Target, a GCN5-related N-acetyltransferase from Bacillales: MDSLNHSANIRIAINEHGDQGKGYGTEALVLMLGYGFGICNLHRIELNVFDFNEKAIRCYEKVGFQREGVQRDALFYNHQYHDSILMSMLQHEYRDRYVKQAES

Starting design, an 83-residue minibinder: MSELFRAMDRALRANADRLRRALRRAERGEARRSRFEFDFPRFGRRLVVEIRRMSPGVIDHSHAGIDADGRPVFLLILTVRPH

The two are predicted to dock like this:
Amino acid sequence: MDSLNHSANIRIAINEHGDQGKGYGTEALVLMLGYGFGICNLHRIELNVFDFNEKAIRCYEKVGFQREGVQRDALFYNHQYHDSILMSMLQHEYRDRYVKQAES
Amino acid sequence: MSELFRAMDRALRANADRLRRALRRAERGEARRSRFEFDFPRFGRRLVVEIRRMSPGVIDHSHAGIDADGRPVFLLILTVRPH
């Protein structure tokens, strides 16, 4: 039985000396979407983000990811439990946003 | 889009066949990990792309984004998960 789902999880890490939050996150995400959807023709791309990372969540939503679910109490950090949020994008959503709807 | 990211996009597109083959190998279970590095000396930056395969029932929690050389790097990881 063929088990290929044409799906992948992404992670992005930016290791810049003395610098976090220079705004490269959005551009790196769009680059990865172009690779996964545009070059590799994946159907689905997903990611996980902890609930306290509000800036990252807003960035993912801004580029077109949608929340799909929650892994409750997935992380214990700083004496608290935190949820992991599952977000995803589908190939047709990528095309609609970045290919078909690209007007100057 | 900054000049740096336009250069990164061009490098990925110029290597599209190799990147697609690496993804297909990961999907077929023929490779656990493939790593591609692209240098952009004009910008003092490096792009690292990794394609990984997760074993069934195993979650890869390894940290990414650390360059063994300590140089600034953009690390993009795409992980395929067969069922």

The site combines a target strand, running from Ser7 to Asn15, with a largely hydrophobic helical surface that includes Tyr24, Leu31, Met32, Tyr35 and Ile39. The binder begins with its fourth strand paired to the target strand and its helix lying against that surface. All structures and effects on binding described here come from computer prediction, not from experiments. Every substitution is in the binder.

## Design 1: positions 2 and 76

Problem: What happens if Ser2 to Glu, near the N terminus, is combined with Leu76 to Ile in the fourth strand?

Solution: The pair is predicted to be very harmful, and the starting design stays. Ser2 makes a backbone hydrogen bond to target Glu27, whereas Glu2 brings a like charge close to it. Leu76 touches target Ile12, Leu31 and Met32, but Ile76 keeps only Ile12. Repulsion, lost packing or both could be responsible.

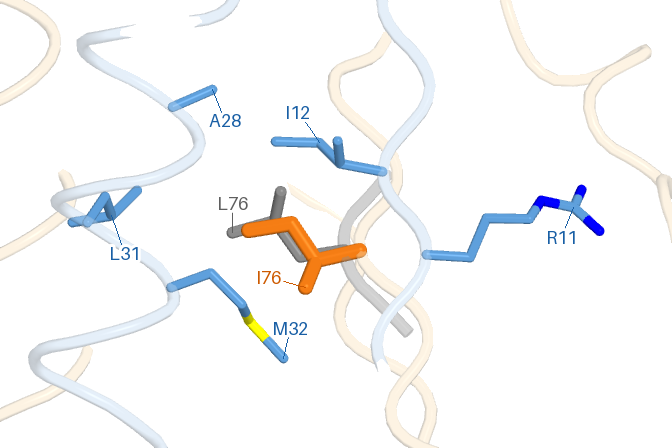
Leu76 to Ile near target Ile12, Leu31 and Met32, with the old side chain gray, the new one orange and target residues blue. In every panel, a dashed line is a polar contact in that particular model; the discussion ignores those that don't recur across predictions.

## Design 2: position 9

Problem: Does reversing a charge on the helix, Asp9 to Arg, matter?

Solution: It is predicted to be harmless but no gain, and is not kept. Either side chain only grazes target Leu31. Elsewhere, binder Arg45 gains a salt bridge to target Glu16 while binder Arg52 nears the like charge of target Arg11, changes that may offset each other.

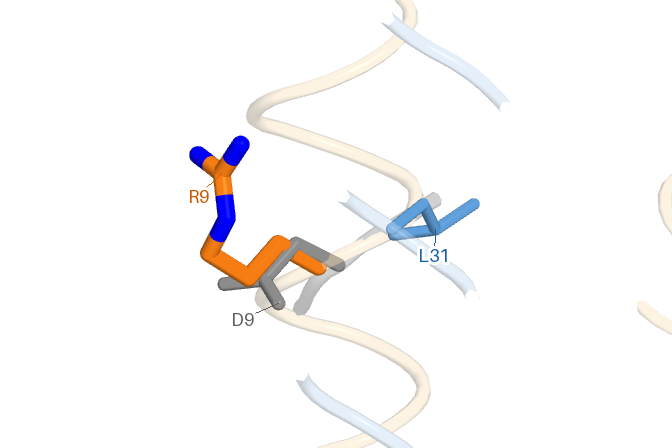
Asp9 to Arg beside target Leu31.

## Design 3: position 77

Problem: What does Ile77 to Met do in the fourth strand?

Solution: The predicted effect is neutral, so Ile77 stays. Both residues pair with target Arg11 through backbone hydrogen bonding, which methionine can provide as well as isoleucine.

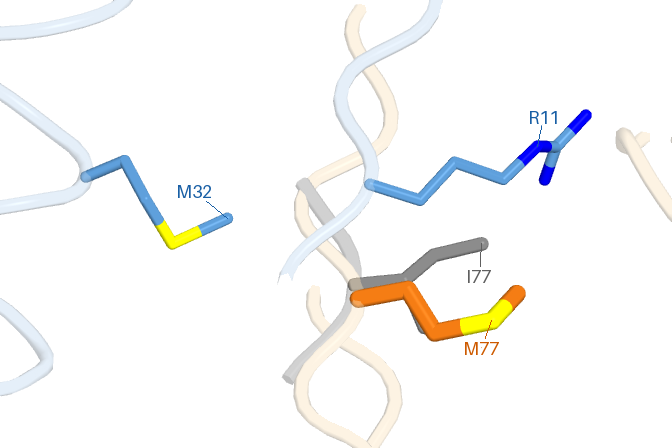
Ile77 to Met with target Arg11 and Met32.

## Design 4: position 76

Problem: How does Leu76 to Val fare on its own?

Solution: This substitution is predicted to be harmful and is dropped. Valine keeps target Ile12 and picks up Ile10 and Tyr35, but gives up Leu31 and Met32. Being shorter and branched next to the backbone, it probably fits less well between the target's strand and helix.

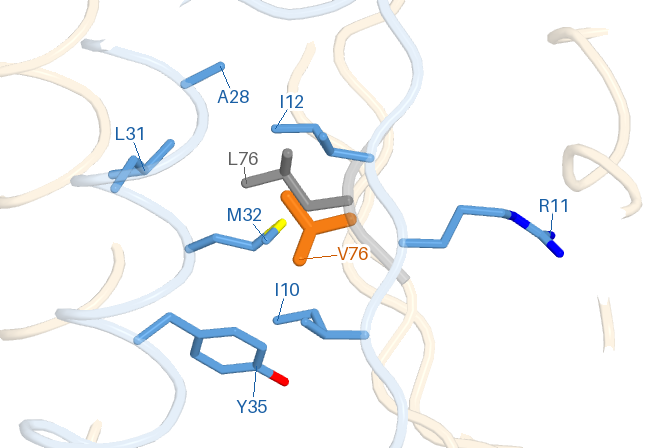
Leu76 to Val among target Ile10, Ile12, Leu31, Met32 and Tyr35.

## Design 5: positions 27 and 82

Problem: What follows from Glu27 to Arg in the helix together with Pro82 to Arg in the tail?

Solution: Together they are predicted to be helpful, giving the best design so far. Binder Glu27 rests on target Leu4, while the longer Arg27 lies against target Ser3 and His6 and hydrogen bonds to the backbone of Ser7. Position 82 has no lasting contact before or after. The new hydrogen bond is a plausible cause, though neither substitution is tested alone.

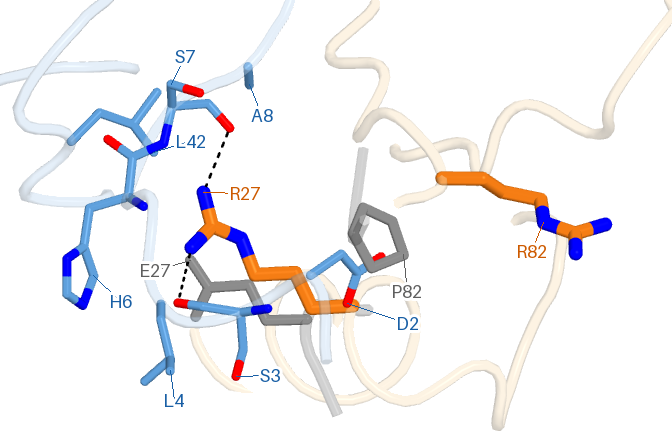
Glu27 to Arg and Pro82 to Arg near target Ser3, Leu4, His6 and Ser7.

## Design 6: positions 12 and 20

Problem: How does the helix respond to Leu12 to Ala and Arg20 to Tyr?

Solution: The combination is predicted to be severely harmful and is discarded. Leu12 had covered target Leu31 and Tyr35, and Arg20 had both leaned on target Ile39 and hydrogen bonded to its backbone. The new design cannot be placed reliably on the target, so its contacts are unknown. Shrinking a hydrophobic side chain and removing a flexible hydrogen bond donor could each contribute.

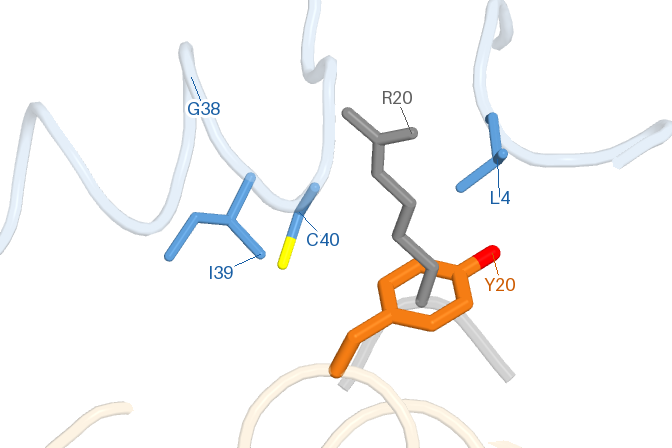
Arg20 to Tyr near target Gly38, Ile39 and Cys40.

## Design 7: position 76

Problem: What does Leu76 to Val do now that the binder carries Arg27 and Arg82?

Solution: Here it is predicted to be very harmful, and Leu76 remains. Valine holds target Ile12 and Met32 but trades Tyr35 for Ile10. Binder Val49 also leaves target Tyr35, and binder Arg13 leaves target Ile39. The shorter side chain seems to disturb packing beyond its own position.

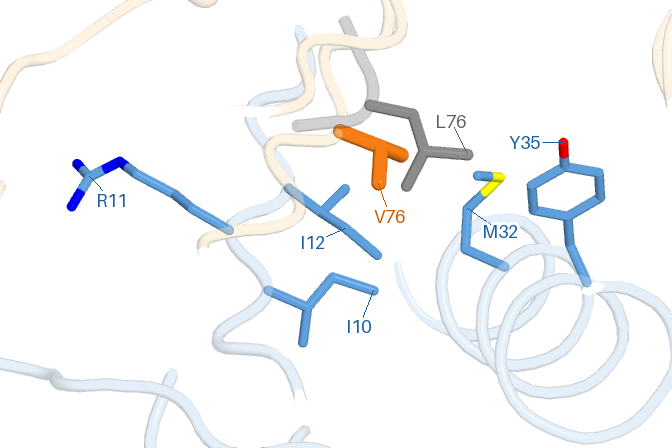
Leu76 to Val with target Ile10, Ile12, Met32 and Tyr35.

## Design 8: positions 19, 68 and 83

Problem: What comes of Leu19 to Phe in the helix, Ala68 to Gly in a loop and His83 to Arg at the C terminus?

Solution: The trio is predicted to be helpful and becomes the best design so far. Phe19, like leucine, sits against target Tyr35, where its ring may offer a broader surface. Position 68 stays clear of the target, and Arg83 loses histidine's faint touch on target Met1 and Asp2. Binder Arg52 also moves away from the like charge of target Arg11. No one substitution can take the credit.

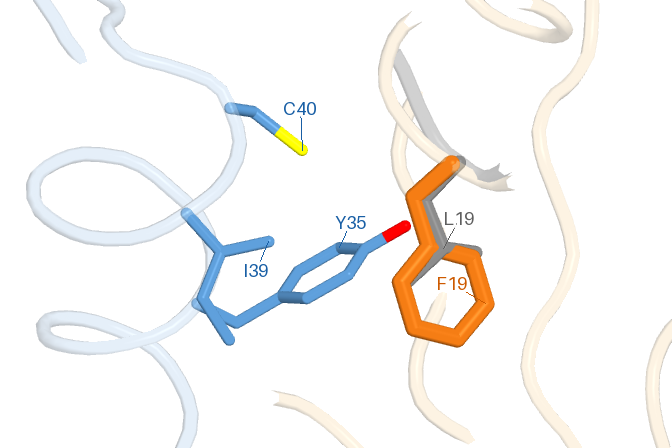
Leu19 to Phe with target Tyr35, Ile39 and Cys40.

## Design 9: position 63

Problem: What is the effect of His63 to Leu in the third strand?

Solution: It is predicted to be helpful, and this is now the best design so far. Histidine barely reaches target Ala13, whereas leucine settles on target Leu31 and Met32 as the binder shifts position. Binder Ala16 and Phe19 now meet target Ile39, and Arg20 adds a hydrogen bond to the backbone of target Gly38, although a few other contacts lapse. A nonpolar side chain probably suits this greasy patch better than a polar ring.

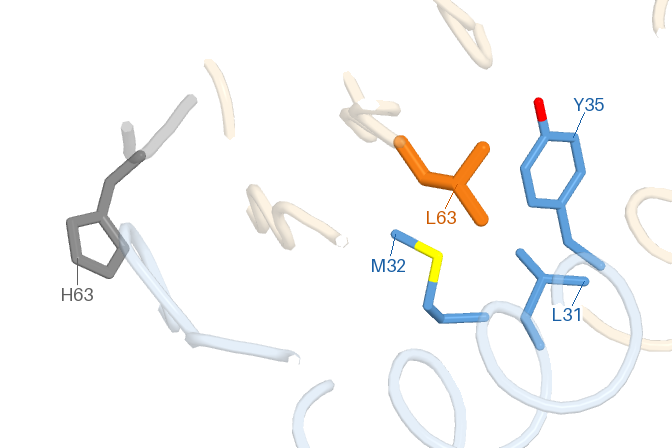
His63 to Leu near target Leu31, Met32 and Tyr35, with the old binder laid onto the new pose.

## Design 10: positions 5, 74 and 76

Problem: How do Phe5 to Tyr in the helix, and Phe74 to Asp and Leu76 to Phe in the fourth strand, work out?

Solution: The set is predicted to be harmful and is left behind. Phe5 and Phe74 both touch target Tyr24, and neither replacement does. Asp74 only brushes target Ile14 and Ala28, a poor setting for a charge. Phe76 keeps leucine's partners, target Ile12, Ala28, Leu29 and Met32, so uncovering Tyr24 is a likely part of the cost.

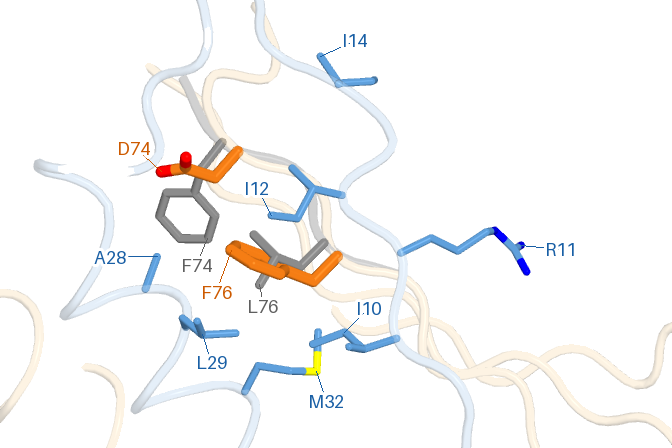
Leu76 to Phe and Phe74 to Asp with target Ile12, Ile14, Ala28, Leu29 and Met32.

## Design 11: positions 77, 78 and 81

Problem: What if the fourth strand takes Ile77 to Asn, Leu78 to Glu and Arg81 to Gly?

Solution: These are predicted to be harmful, and none is kept. The binder shifts, with Asn77 pairing to target Asn9 instead of Arg11. Glu78 leaves leucine's place on target Ala8 and Met32 for Leu42, and Gly81 loses the backbone bond to target Ser7. All three new residues form strands less readily, which may explain the slipped pairing.

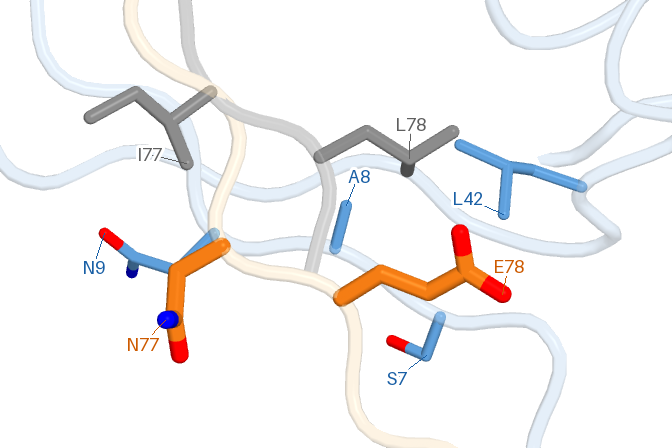
Leu78 to Glu and Ile77 to Asn near target Ala8, Asn9 and Leu42, with the old binder laid onto the new pose.

## Design 12: position 13

Problem: Does Arg13 to Glu, in the helix, make a difference?

Solution: The reversal is predicted to be harmless, with no benefit, and Arg13 stays. Arginine only skims target Ile39 and Tyr94, and glutamate skims Ile39 alone. The position appears too peripheral for its charge to count.

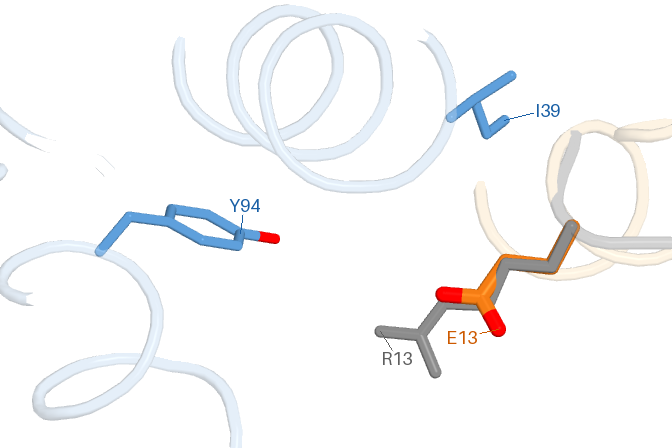
Arg13 to Glu beside target Ile39 and Tyr94.

## Design 13: positions 2, 76 and 80

Problem: How does Ser2 to Val fare alongside Leu76 to Ile and Val80 to Leu in the fourth strand?

Solution: The group is predicted to be harmful and is set aside. Val2 has no hydroxyl and loses serine's hydrogen bonding to target Glu27. Ile76 keeps all of leucine's partners and adds target Ile10, while Leu80 keeps target Leu42 but swaps His6 for Ala8. Binder Arg81 also unpairs from target Ser7. The lost hydrogen bonds may matter more here than packing at 76.

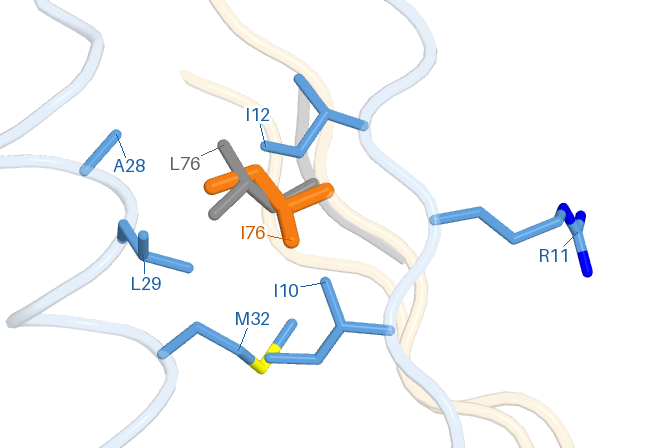
Leu76 to Ile among target Ile10, Ile12, Ala28, Leu29 and Met32.

## Design 14: positions 20, 74 and 79

Problem: What results from Arg20 to Lys in the helix, with Phe74 to Ile and Thr79 to Leu in the fourth strand?

Solution: A harmful effect is predicted, so the best design so far stands. Lys20 still touches target Ile39 but lacks arginine's hydrogen bonds to the backbone of Gly38 and Ile39. Ile74 retains target Tyr24 and Ala28, and Leu79 still pairs with target Asn9. Position 20 is thus a reasonable suspect, although binder Leu47 and Leu63 also come off target Leu31.

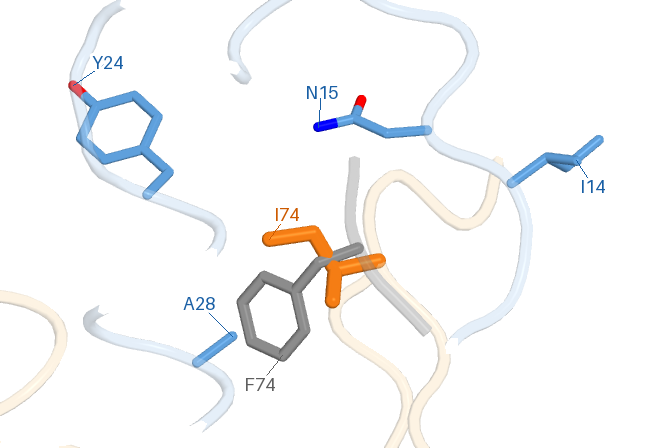
Phe74 to Ile with target Ile14, Tyr24 and Ala28.

## Design 15: positions 78 and 81

Problem: What do Leu78 to Thr and Arg81 to Leu do to the fourth strand?

Solution: They are predicted to be harmful and are not adopted. The smaller, more polar Thr78 keeps target Met32 but exchanges Ala8 for Ile10, and Leu81 no longer pairs with target Ser7. Farther back, binder Phe74 leaves target Tyr24, suggesting a looser fit along the strand.

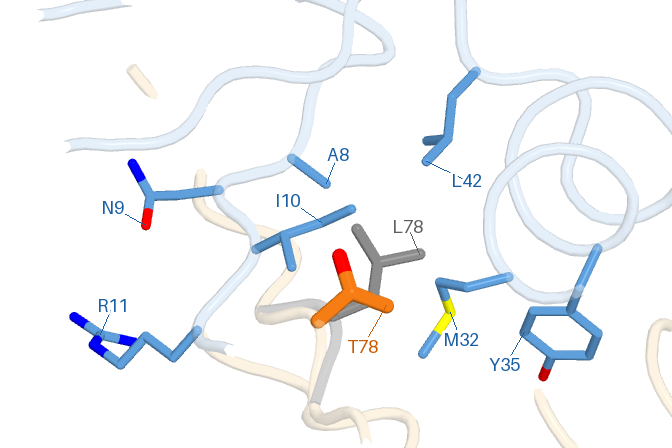
Leu78 to Thr near target Ala8, Ile10 and Met32.

## Design 16: positions 78 and 82

Problem: What about Leu78 to Phe in the strand with Arg82 to Lys in the tail?

Solution: This pair is predicted to be harmful and is dropped, even though Phe78 adds target Ile10, Tyr35 and Leu42 to Ala8 and Met32. Arg82 now rests on target His6, a contact that lysine loses. Binder Val80 also leaves that histidine, and Arg81 unpairs from target Ser7. Either the bulky ring or the lysine may unseat the end of the strand.

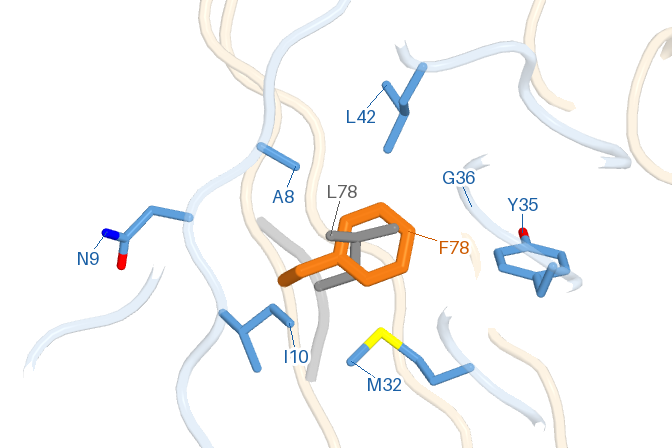
Leu78 to Phe among target Ala8, Ile10, Met32, Tyr35 and Leu42.

## Design 17: positions 5, 78 and 82

Problem: What happens with Phe5 to Val, Leu78 to Ser and Arg82 to Ser?

Solution: The three are predicted to be harmful, and the best design so far is unchanged. Val5 keeps target Glu27 and Leu31 but loses Tyr24 and Ala28. Ser78 holds only target Met32, and Ser82 leaves target His6. Each smaller side chain covers less surface, and their shares of the loss cannot be separated.

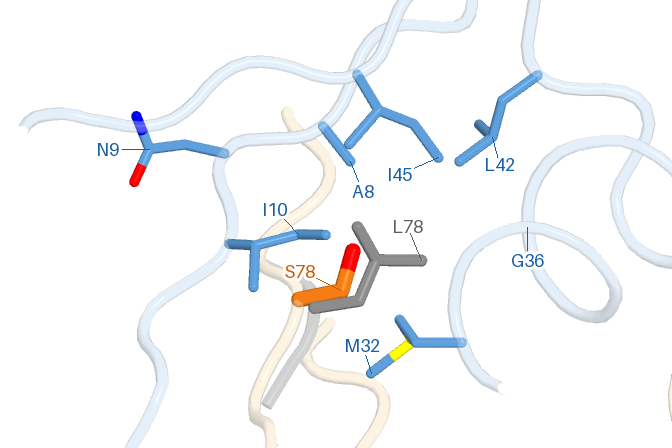
Leu78 to Ser near target Ala8, Ile10 and Met32.

## The resulting binder

Design 9 is the best overall and is predicted to bind far better than the start, with a confidently modelled interface. It carries Leu19 to Phe, Glu27 to Arg, His63 to Leu, Ala68 to Gly, Pro82 to Arg and His83 to Arg.

Final sequence: MSELFRAMDRALRANADRFRRALRRARRGEARRSRFEFDFPRFGRRLVVEIRRMSPGVIDHSLAGIDGDGRPVFLLILTVRRR

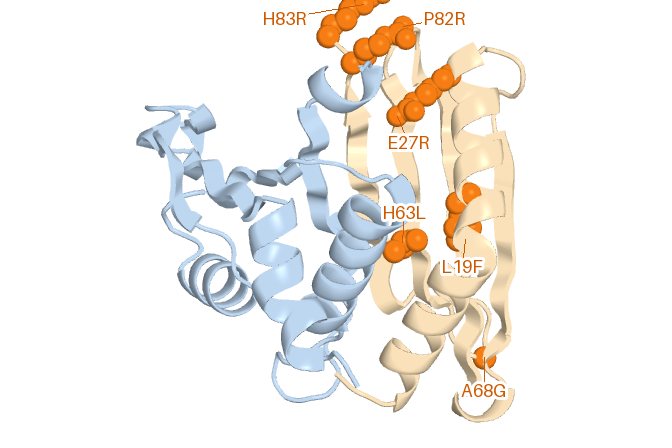
The final complex, with the target pale blue, the binder pale orange and side chains that differ from the start as orange spheres.

## What this target wants

The predictions favor a binder strand, from Val73 to Arg81, whose backbone pairs with the target between Ser7 and Glu16, supported by hydrophobic side chains on the neighboring target helix. The clearest single lessons are leucine over histidine at binder position 63, facing target Leu31 and Met32, and leucine over valine at 76.

Evidence from combined substitutions favors binder Phe5 and Phe74 around target Tyr24, Leu12 on target Leu31, Phe19 on target Tyr35 and Leu78 on target Met32. It also favors polar anchors at the edges: Ser2 for target Glu27, and Arg20 for the backbone of target Gly38 and Ile39. Arg27 and Arg82 help as a pair, while binder positions 9, 13 and 77 each tolerate the single substitution tried.

The predictions argue against a negative charge beside target Glu27, small or charged side chains on the hydrophobic patch, and changes that undo the strand pairing. Extra contacts at one position do not ensure a better design when others are lost.